Designing a nanobody against a DUF3088 family protein

An arginine in a surface loop, carrying a positive charge and several hydrogen-bond donors, marks this site on a DUF3088 family protein from Alphaproteobacteria. Every structure and outcome here is computed, and none rests on a binding experiment.

Target: MKDQLFILAAPFPDGGFDWYCNDCATLEGAMLVNPHWVDKIDVRRVAFPRPRQEIVDLVGPDWQGCPMLVMDKDRAPGDAIIVGDYAILQDVRAIGRALTSRHGGAGPHP

Starting nanobody: QVQLVESGGGLVQVGGSLRLSCVVSGSVSFIGTIGWYRQAPGKRREMVADISFGGSTNYAGSVKGRFTISRDNAKKTSYLQMNNVKPEDTGVYYCRLATDKDYWGQGTQVTVSS

Predicted starting complex, target first:
Amino acid sequence: MKDQLFILAAPFPDGGFDWYCNDCATLEGAMLVNPHWVDKIDVRRVAFPRPRQEIVDLVGPDWQGCPMLVMDKDRAPGDAIIVGDYAILQDVRAIGRALTSRHGGAGPHP
Amino acid sequence: QVQLVESGGGLVQVGGSLRLSCVVSGSVSFIGTIGWYRQAPGKRREMVADISFGGSTNYAGSVKGRFTISRDNAKKTSYLQMNNVKPEDTGVYYCRLATDKDYWGQGTQVTVSS
């Protein structure tokens, strides 16, 4: 399975205002810097409201927070959380490092 | 950093009442849906109740009519009023704030004694 990167589609309405997710926006920017990632990963932009069914169908209802990188568990970095047959990362900097390590390109500046 | 802290758990007799509180602190907007989940020994964590920012509520069938969820948005706090408690209500109660991310509390123990 290709790596699955879940990002909240922006803008999204909530509580009477329009928003974007800060960490999702960071990864959108990282993808602009790393255009070759488009052929290496599946980027899935999901709507803000719960349930986020594309995520739930893959890793269950307990982990729906975005951004989320979902990988096969046998090739996952050691700091990933194991959920069934998959490994997930939800920390934006860990996601950036994992994408760079797995697919090359520019990573998050320390 | 975001923290969710539950309080109000403890020992309660069958048919009694408890009120749980969850206070959310840190650099997070309290606009998301806040909810209560519970886990009995040897069981999966399950939804008890949740409440949207606008006040829409959902309840598990096993607690409907006995439990009431509320929120005070100014205090970033959710309350779970547990009335007419039963032995099957025993477990660790967690609060969850669902925004762009999922935030979970550490849990508070509720034990219903006969």

Numbering is sequential along each chain, not by an antibody convention. That arginine is the target's Arg50, and the nanobody meets it with CDR3, which supplies binder residues 96 and 98 to 102 to the interface. In CDR1, binder Ile31 rests against target Trp19. Each step alters the binder and is compared with the incumbent, the best design so far.

Step 1. Phe53Gln/Ala98Asp is a better predicted binder than the start. Asp98 keeps the alanine's packing against target Arg50 and adds a salt bridge, while binder Asp102 gains contacts with target Trp63 and Gln90. Position 53, in CDR2, makes no lasting contact either way, so charge pairing is the likelier cause, though it is not isolated. Both substitutions carry forward.

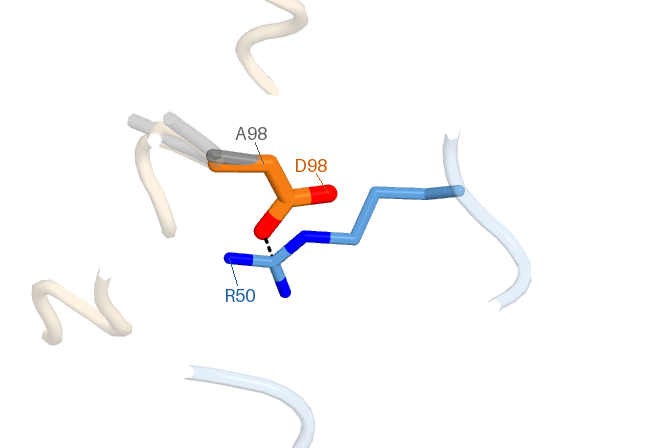
Ala98Asp beside target Arg50, with the old side chain gray, the new one orange and target residues blue. In every panel, a dashed line is a polar contact in that particular model; some don't hold up in repeat predictions, and the text doesn't count them.

Step 2. Asp98Tyr/Asp100Thr is predicted to bind far worse, with no reliable placement on the target. Asp98 had paired with target Arg50. Asp100 had packed against target Leu8 and Cys21, its backbone hydrogen-bonding to Arg52 and Cys66. Two acids leave an arginine-bearing site together, and their effects cannot be separated.

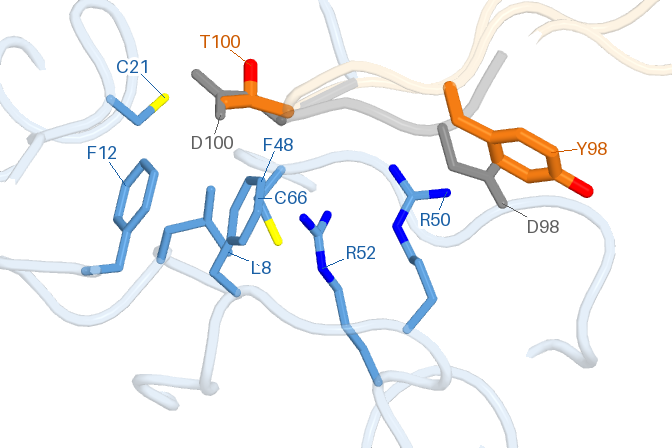
Asp98Tyr/Asp100Thr near target Leu8, Cys21, Arg50 and Arg52.

Step 3. With Ile31Val/Asp98Asn, predicted affinity decreases sharply and the pose becomes uncertain. In the incumbent, Ile31 only grazes target Asp14. Asparagine cannot form a salt bridge with target Arg50, but neither could the starting alanine, so the contacts do not explain so large a drop.

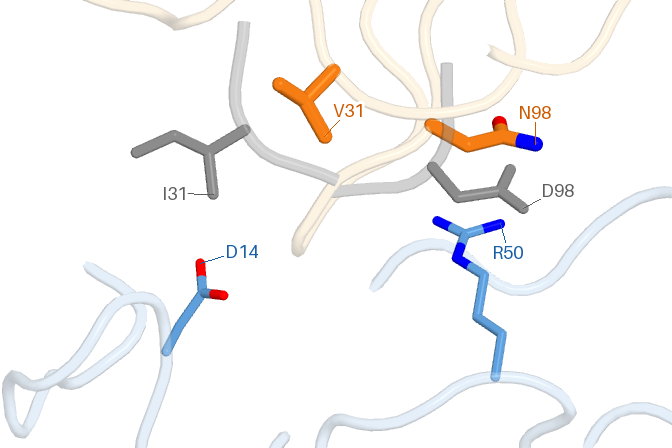
Ile31Val/Asp98Asn with target Asp14 and Arg50.

Step 4. Arg96Ile/Asp102Glu is far inferior by the score and yields no trustworthy complex. Arg96, despite lying near the like charge of target Arg50, had hydrogen-bonded to the backbone of target Pro61 and Asp62, which isoleucine's side chain cannot do. Glutamate keeps Asp102's charge but may overreach its partners, target Arg50, Gln64 and Gly65.

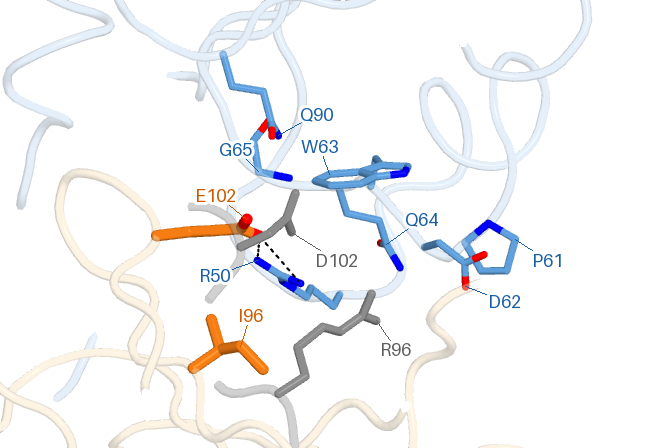
Arg96Ile/Asp102Glu near target Arg50, Pro61, Asp62, Gln64 and Gly65.

Step 5. Ile31Pro/Asp100Arg makes the modelled interaction much weaker, leaving no dependable pose. Arginine brings length and positive charge to a position beside target Leu8, Cys21 and Arg52, so crowding and repulsion are plausible. Proline may also distort CDR1.

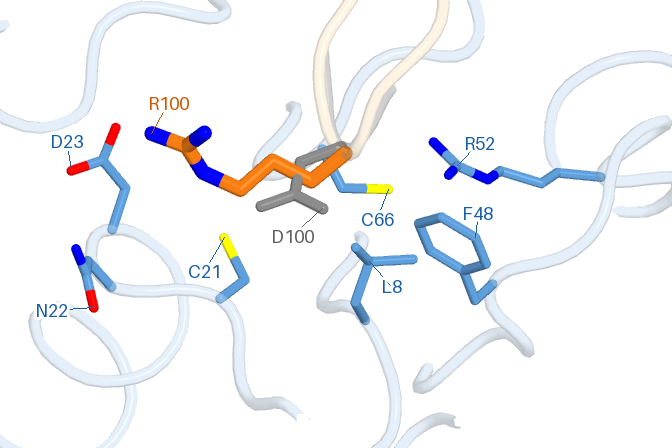
Asp100Arg among target Leu8, Cys21, Phe48 and Arg52.

Step 6. Ile31Tyr/Asp100Trp is a much poorer predicted binder, with no settled position. Ile31 had little contact to lose. Suspicion falls more on tryptophan, whose bulk could prevent the binder's backbone from reaching target Arg52 and Cys66.

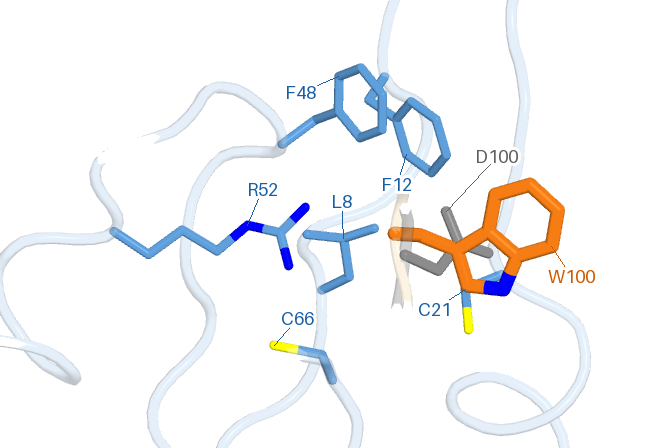
Asp100Trp with target Leu8, Phe12, Cys21 and Cys66.

Step 7. Predicted affinity also decreases steeply for Arg96Lys/Asp100Trp, which cannot be placed with confidence. Lysine keeps the charge at 96 but offers fewer donors to the target backbone. Tryptophan has now fared badly with two different partners, suggesting limited room at 100.

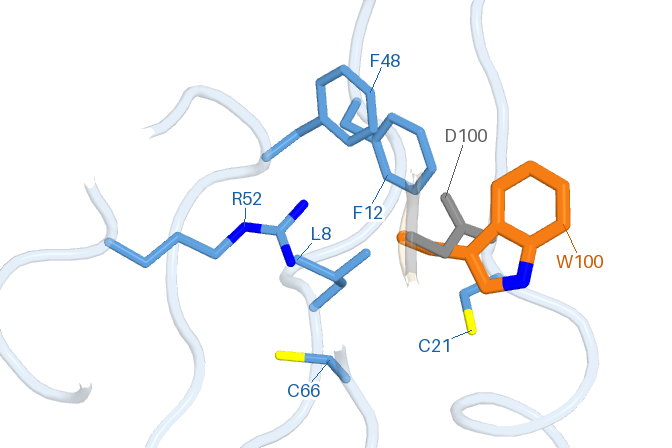
Asp100Trp beside target Cys21, Phe48, Arg52 and Cys66.

Step 8. Thr99Asn/Asp100Gly is predicted to bind much worse, and its pose is unresolved. Both original residues hydrogen-bond through their backbones, Thr99 to target Arg50 and Arg52. Glycine removes the side chain that lay against target Leu8 and Cys21, and may loosen the loop.

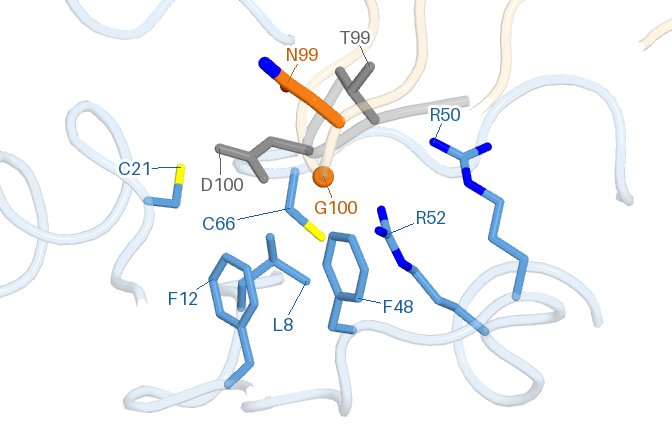
Thr99Asn/Asp100Gly near target Leu8, Cys21, Arg50 and Arg52.

Step 9. The modelled interaction gets far weaker with Lys101Gln/Asp102Thr, and no credible complex emerges. Lys101 had formed a salt bridge with target Asp23, in a helix, and Asp102 another with target Arg50. Neutral side chains can form neither, and either loss could be responsible.

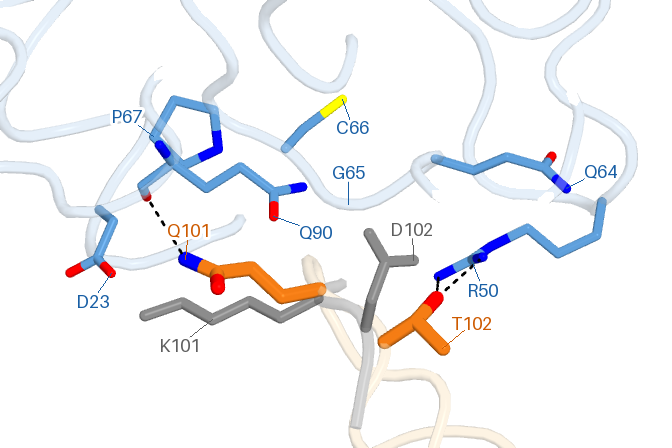
Lys101Gln/Asp102Thr with target Asp23, Arg50, Gln64 and Gly65.

Step 10. Phe30Tyr/Asp100Ser is superior by the score. In CDR1, Phe30 had no persistent contact, whereas Tyr30 packs against target Asp14, Gly15 and Trp19 and hydrogen-bonds to Asp14 and the Gly15 backbone. The added hydroxyl plausibly anchors the ring. Ser100 gives up target Leu8 but keeps Cys21 and the backbone bonds. This pair joins the incumbent.

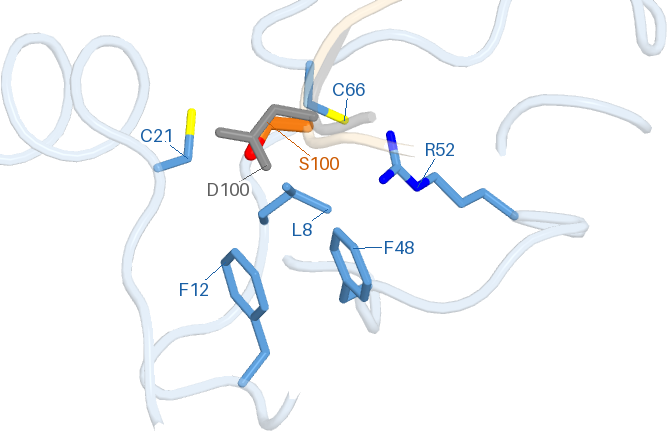
Asp100Ser among target Leu8, Cys21, Arg52 and Cys66.

Step 11. Ser100Arg/Asp102Glu is a far poorer predicted binder, lacking a reliable pose. Both side chains lengthen where short ones had fitted, against target Cys21 and along target Gln64 and Gly65. The result echoes steps 4 and 5 without separating the causes.

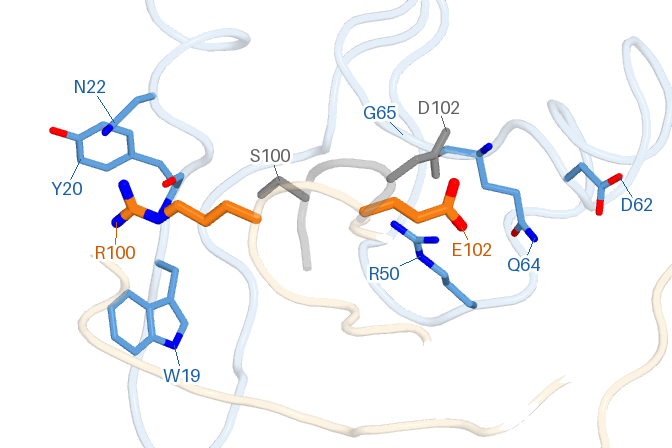
Ser100Arg/Asp102Glu laid onto the incumbent's pose, near target Trp19, Arg50, Gln64 and Gly65.

Step 12. For Tyr30Phe/Ser100Thr, predicted affinity decreases. Without the hydroxyl, residue 30 loses all its stable contacts. Thr100 keeps the backbone bonds and adds packing against target Leu8 and Phe48, so the tyrosine is the likelier loss. Threonine evidently can occupy this position, despite step 2.

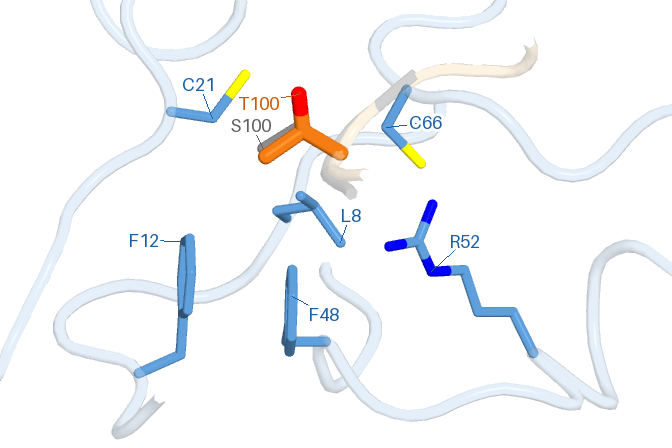
Ser100Thr with target Leu8, Cys21 and Phe48.

Step 13. Ser100Asp/Lys101Arg is inferior by the score. Asp100 regains target Leu8. Arg101 keeps the backbone bond to target Arg50 but loses lysine's packing and salt bridge with Asp23, so positive charge alone does not secure that pairing. Undoing the serine may also contribute.

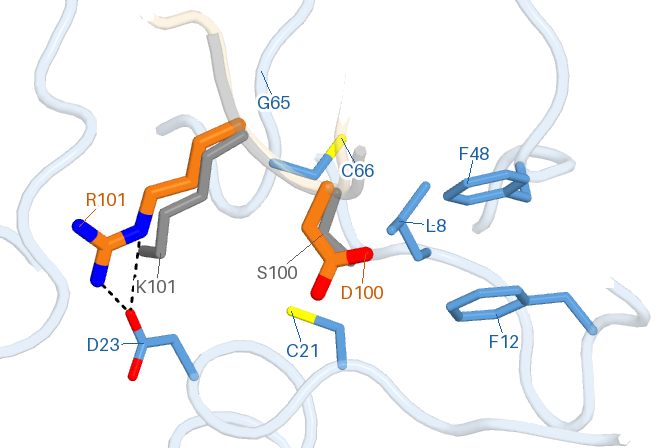
Ser100Asp/Lys101Arg near target Leu8, Cys21 and Asp23.

Step 14. Ser100Ala/Asp102Asn is predicted to bind far worse, with its placement in doubt. Alanine removes a hydroxyl beside target Cys21. Asparagine keeps roughly Asp102's shape but not the charge that pairs with target Arg50, which seems the more serious change.

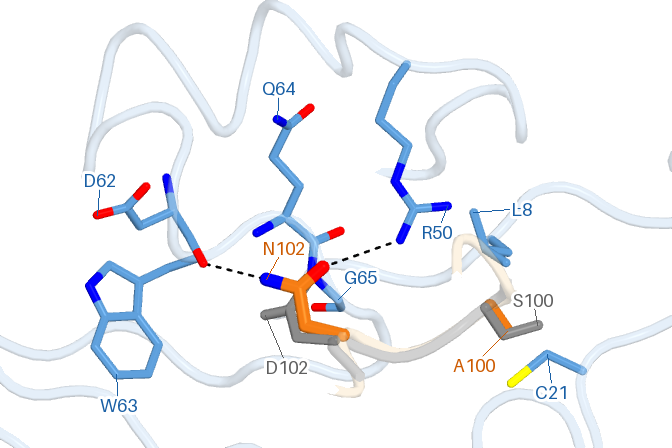
Ser100Ala/Asp102Asn with target Cys21, Arg50, Gln64 and Gly65.

Step 15. With Asp98Tyr/Thr99Gly, the modelled interaction gets stronger. By now Asp98 only brushes target Phe48 and Arg50, whereas Tyr98 packs against Arg50, a favorable neighbor for an aromatic ring. Gly99 keeps the backbone bonds, and its flexibility may accommodate the tyrosine, which fared badly in step 2's different setting. Binder Asp102 sheds some contacts, including target Trp63 and Gln90. Both substitutions are kept.

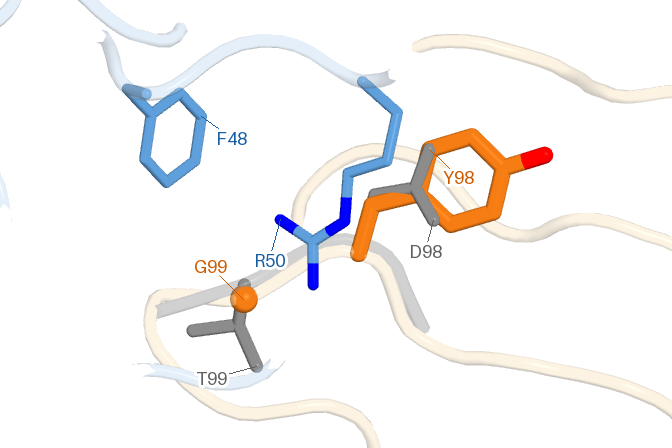
Asp98Tyr/Thr99Gly beside target Phe48 and Arg50.

Step 16. Gly54Phe/Ser56Asn is a poorer predicted binder. Neither CDR2 position had a lasting contact; Phe54 now lies against target Gly15, while Asn56 stays uninvolved. The contacts do not explain the decline, though replacing glycine could strain the loop.

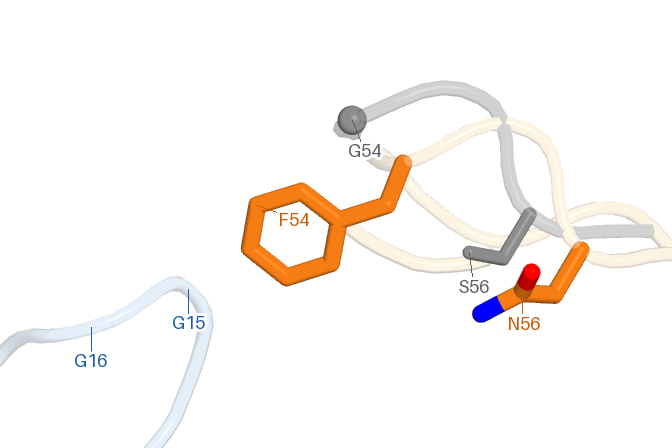
Gly54Phe/Ser56Asn near target Gly15 and Gly16.

Step 17. Predicted affinity decreases greatly with Ser100Asn/Asp102Trp, and no convincing pose remains. Tryptophan puts a large neutral ring where aspartate paired with target Arg50 and bonded to the backbone of Gln64 and Gly65. Asparagine's effect beside target Cys21 cannot be judged separately.

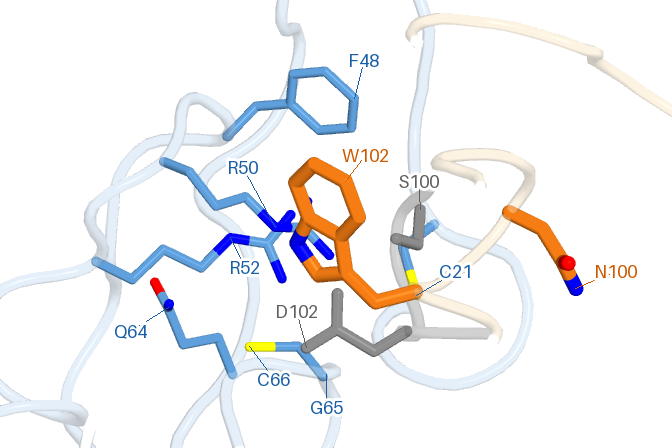
Ser100Asn/Asp102Trp laid onto the incumbent's pose, near target Cys21, Arg50, Gln64 and Gly65.

The best design overall comes from step 15 and differs from the start by Phe30Tyr/Phe53Gln/Ala98Tyr/Thr99Gly/Asp100Ser. It is predicted to bind far better than the start, with moderate confidence in the modelled interface.

Final nanobody: QVQLVESGGGLVQVGGSLRLSCVVSGSVSYIGTIGWYRQAPGKRREMVADISQGGSTNYAGSVKGRFTISRDNAKKTSYLQMNNVKPEDTGVYYCRLYGSKDYWGQGTQVTVSS

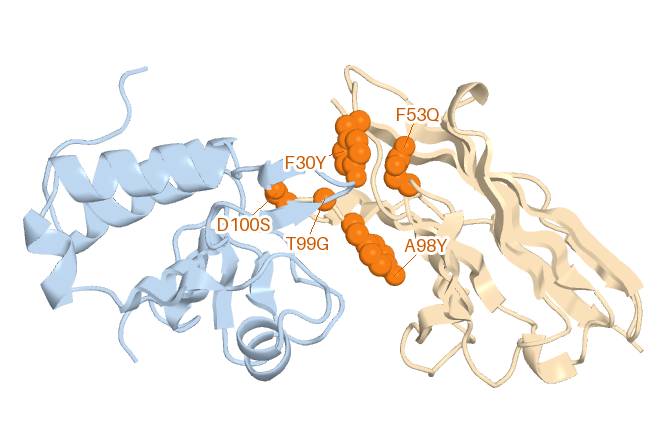
The final complex, with the target pale blue, the binder pale orange and side chains that differ from the start as orange spheres.

The predictions favor a CDR3 whose backbone, at binder positions 99 to 101, hydrogen-bonds to target Arg50, Arg52 and Cys66. Around it they favor Tyr98 against target Arg50, accompanied by Gly99; a compact polar residue such as serine at 100, beside target Cys21; Lys101 paired with target Asp23; and Asp102 joining target Arg50 and the Gln64–Gly65 backbone. Binder Arg96 bonds to the target backbone at Pro61, and Tyr30 adds a second foothold at target Asp14, Gly15 and Trp19.

They disfavor tryptophan or arginine at 100, removing the hydroxyl at 30, and replacing Arg96, Lys101 or Asp102, even with a residue of the same charge. Because substitutions always came in pairs, each of these preferences remains an inference.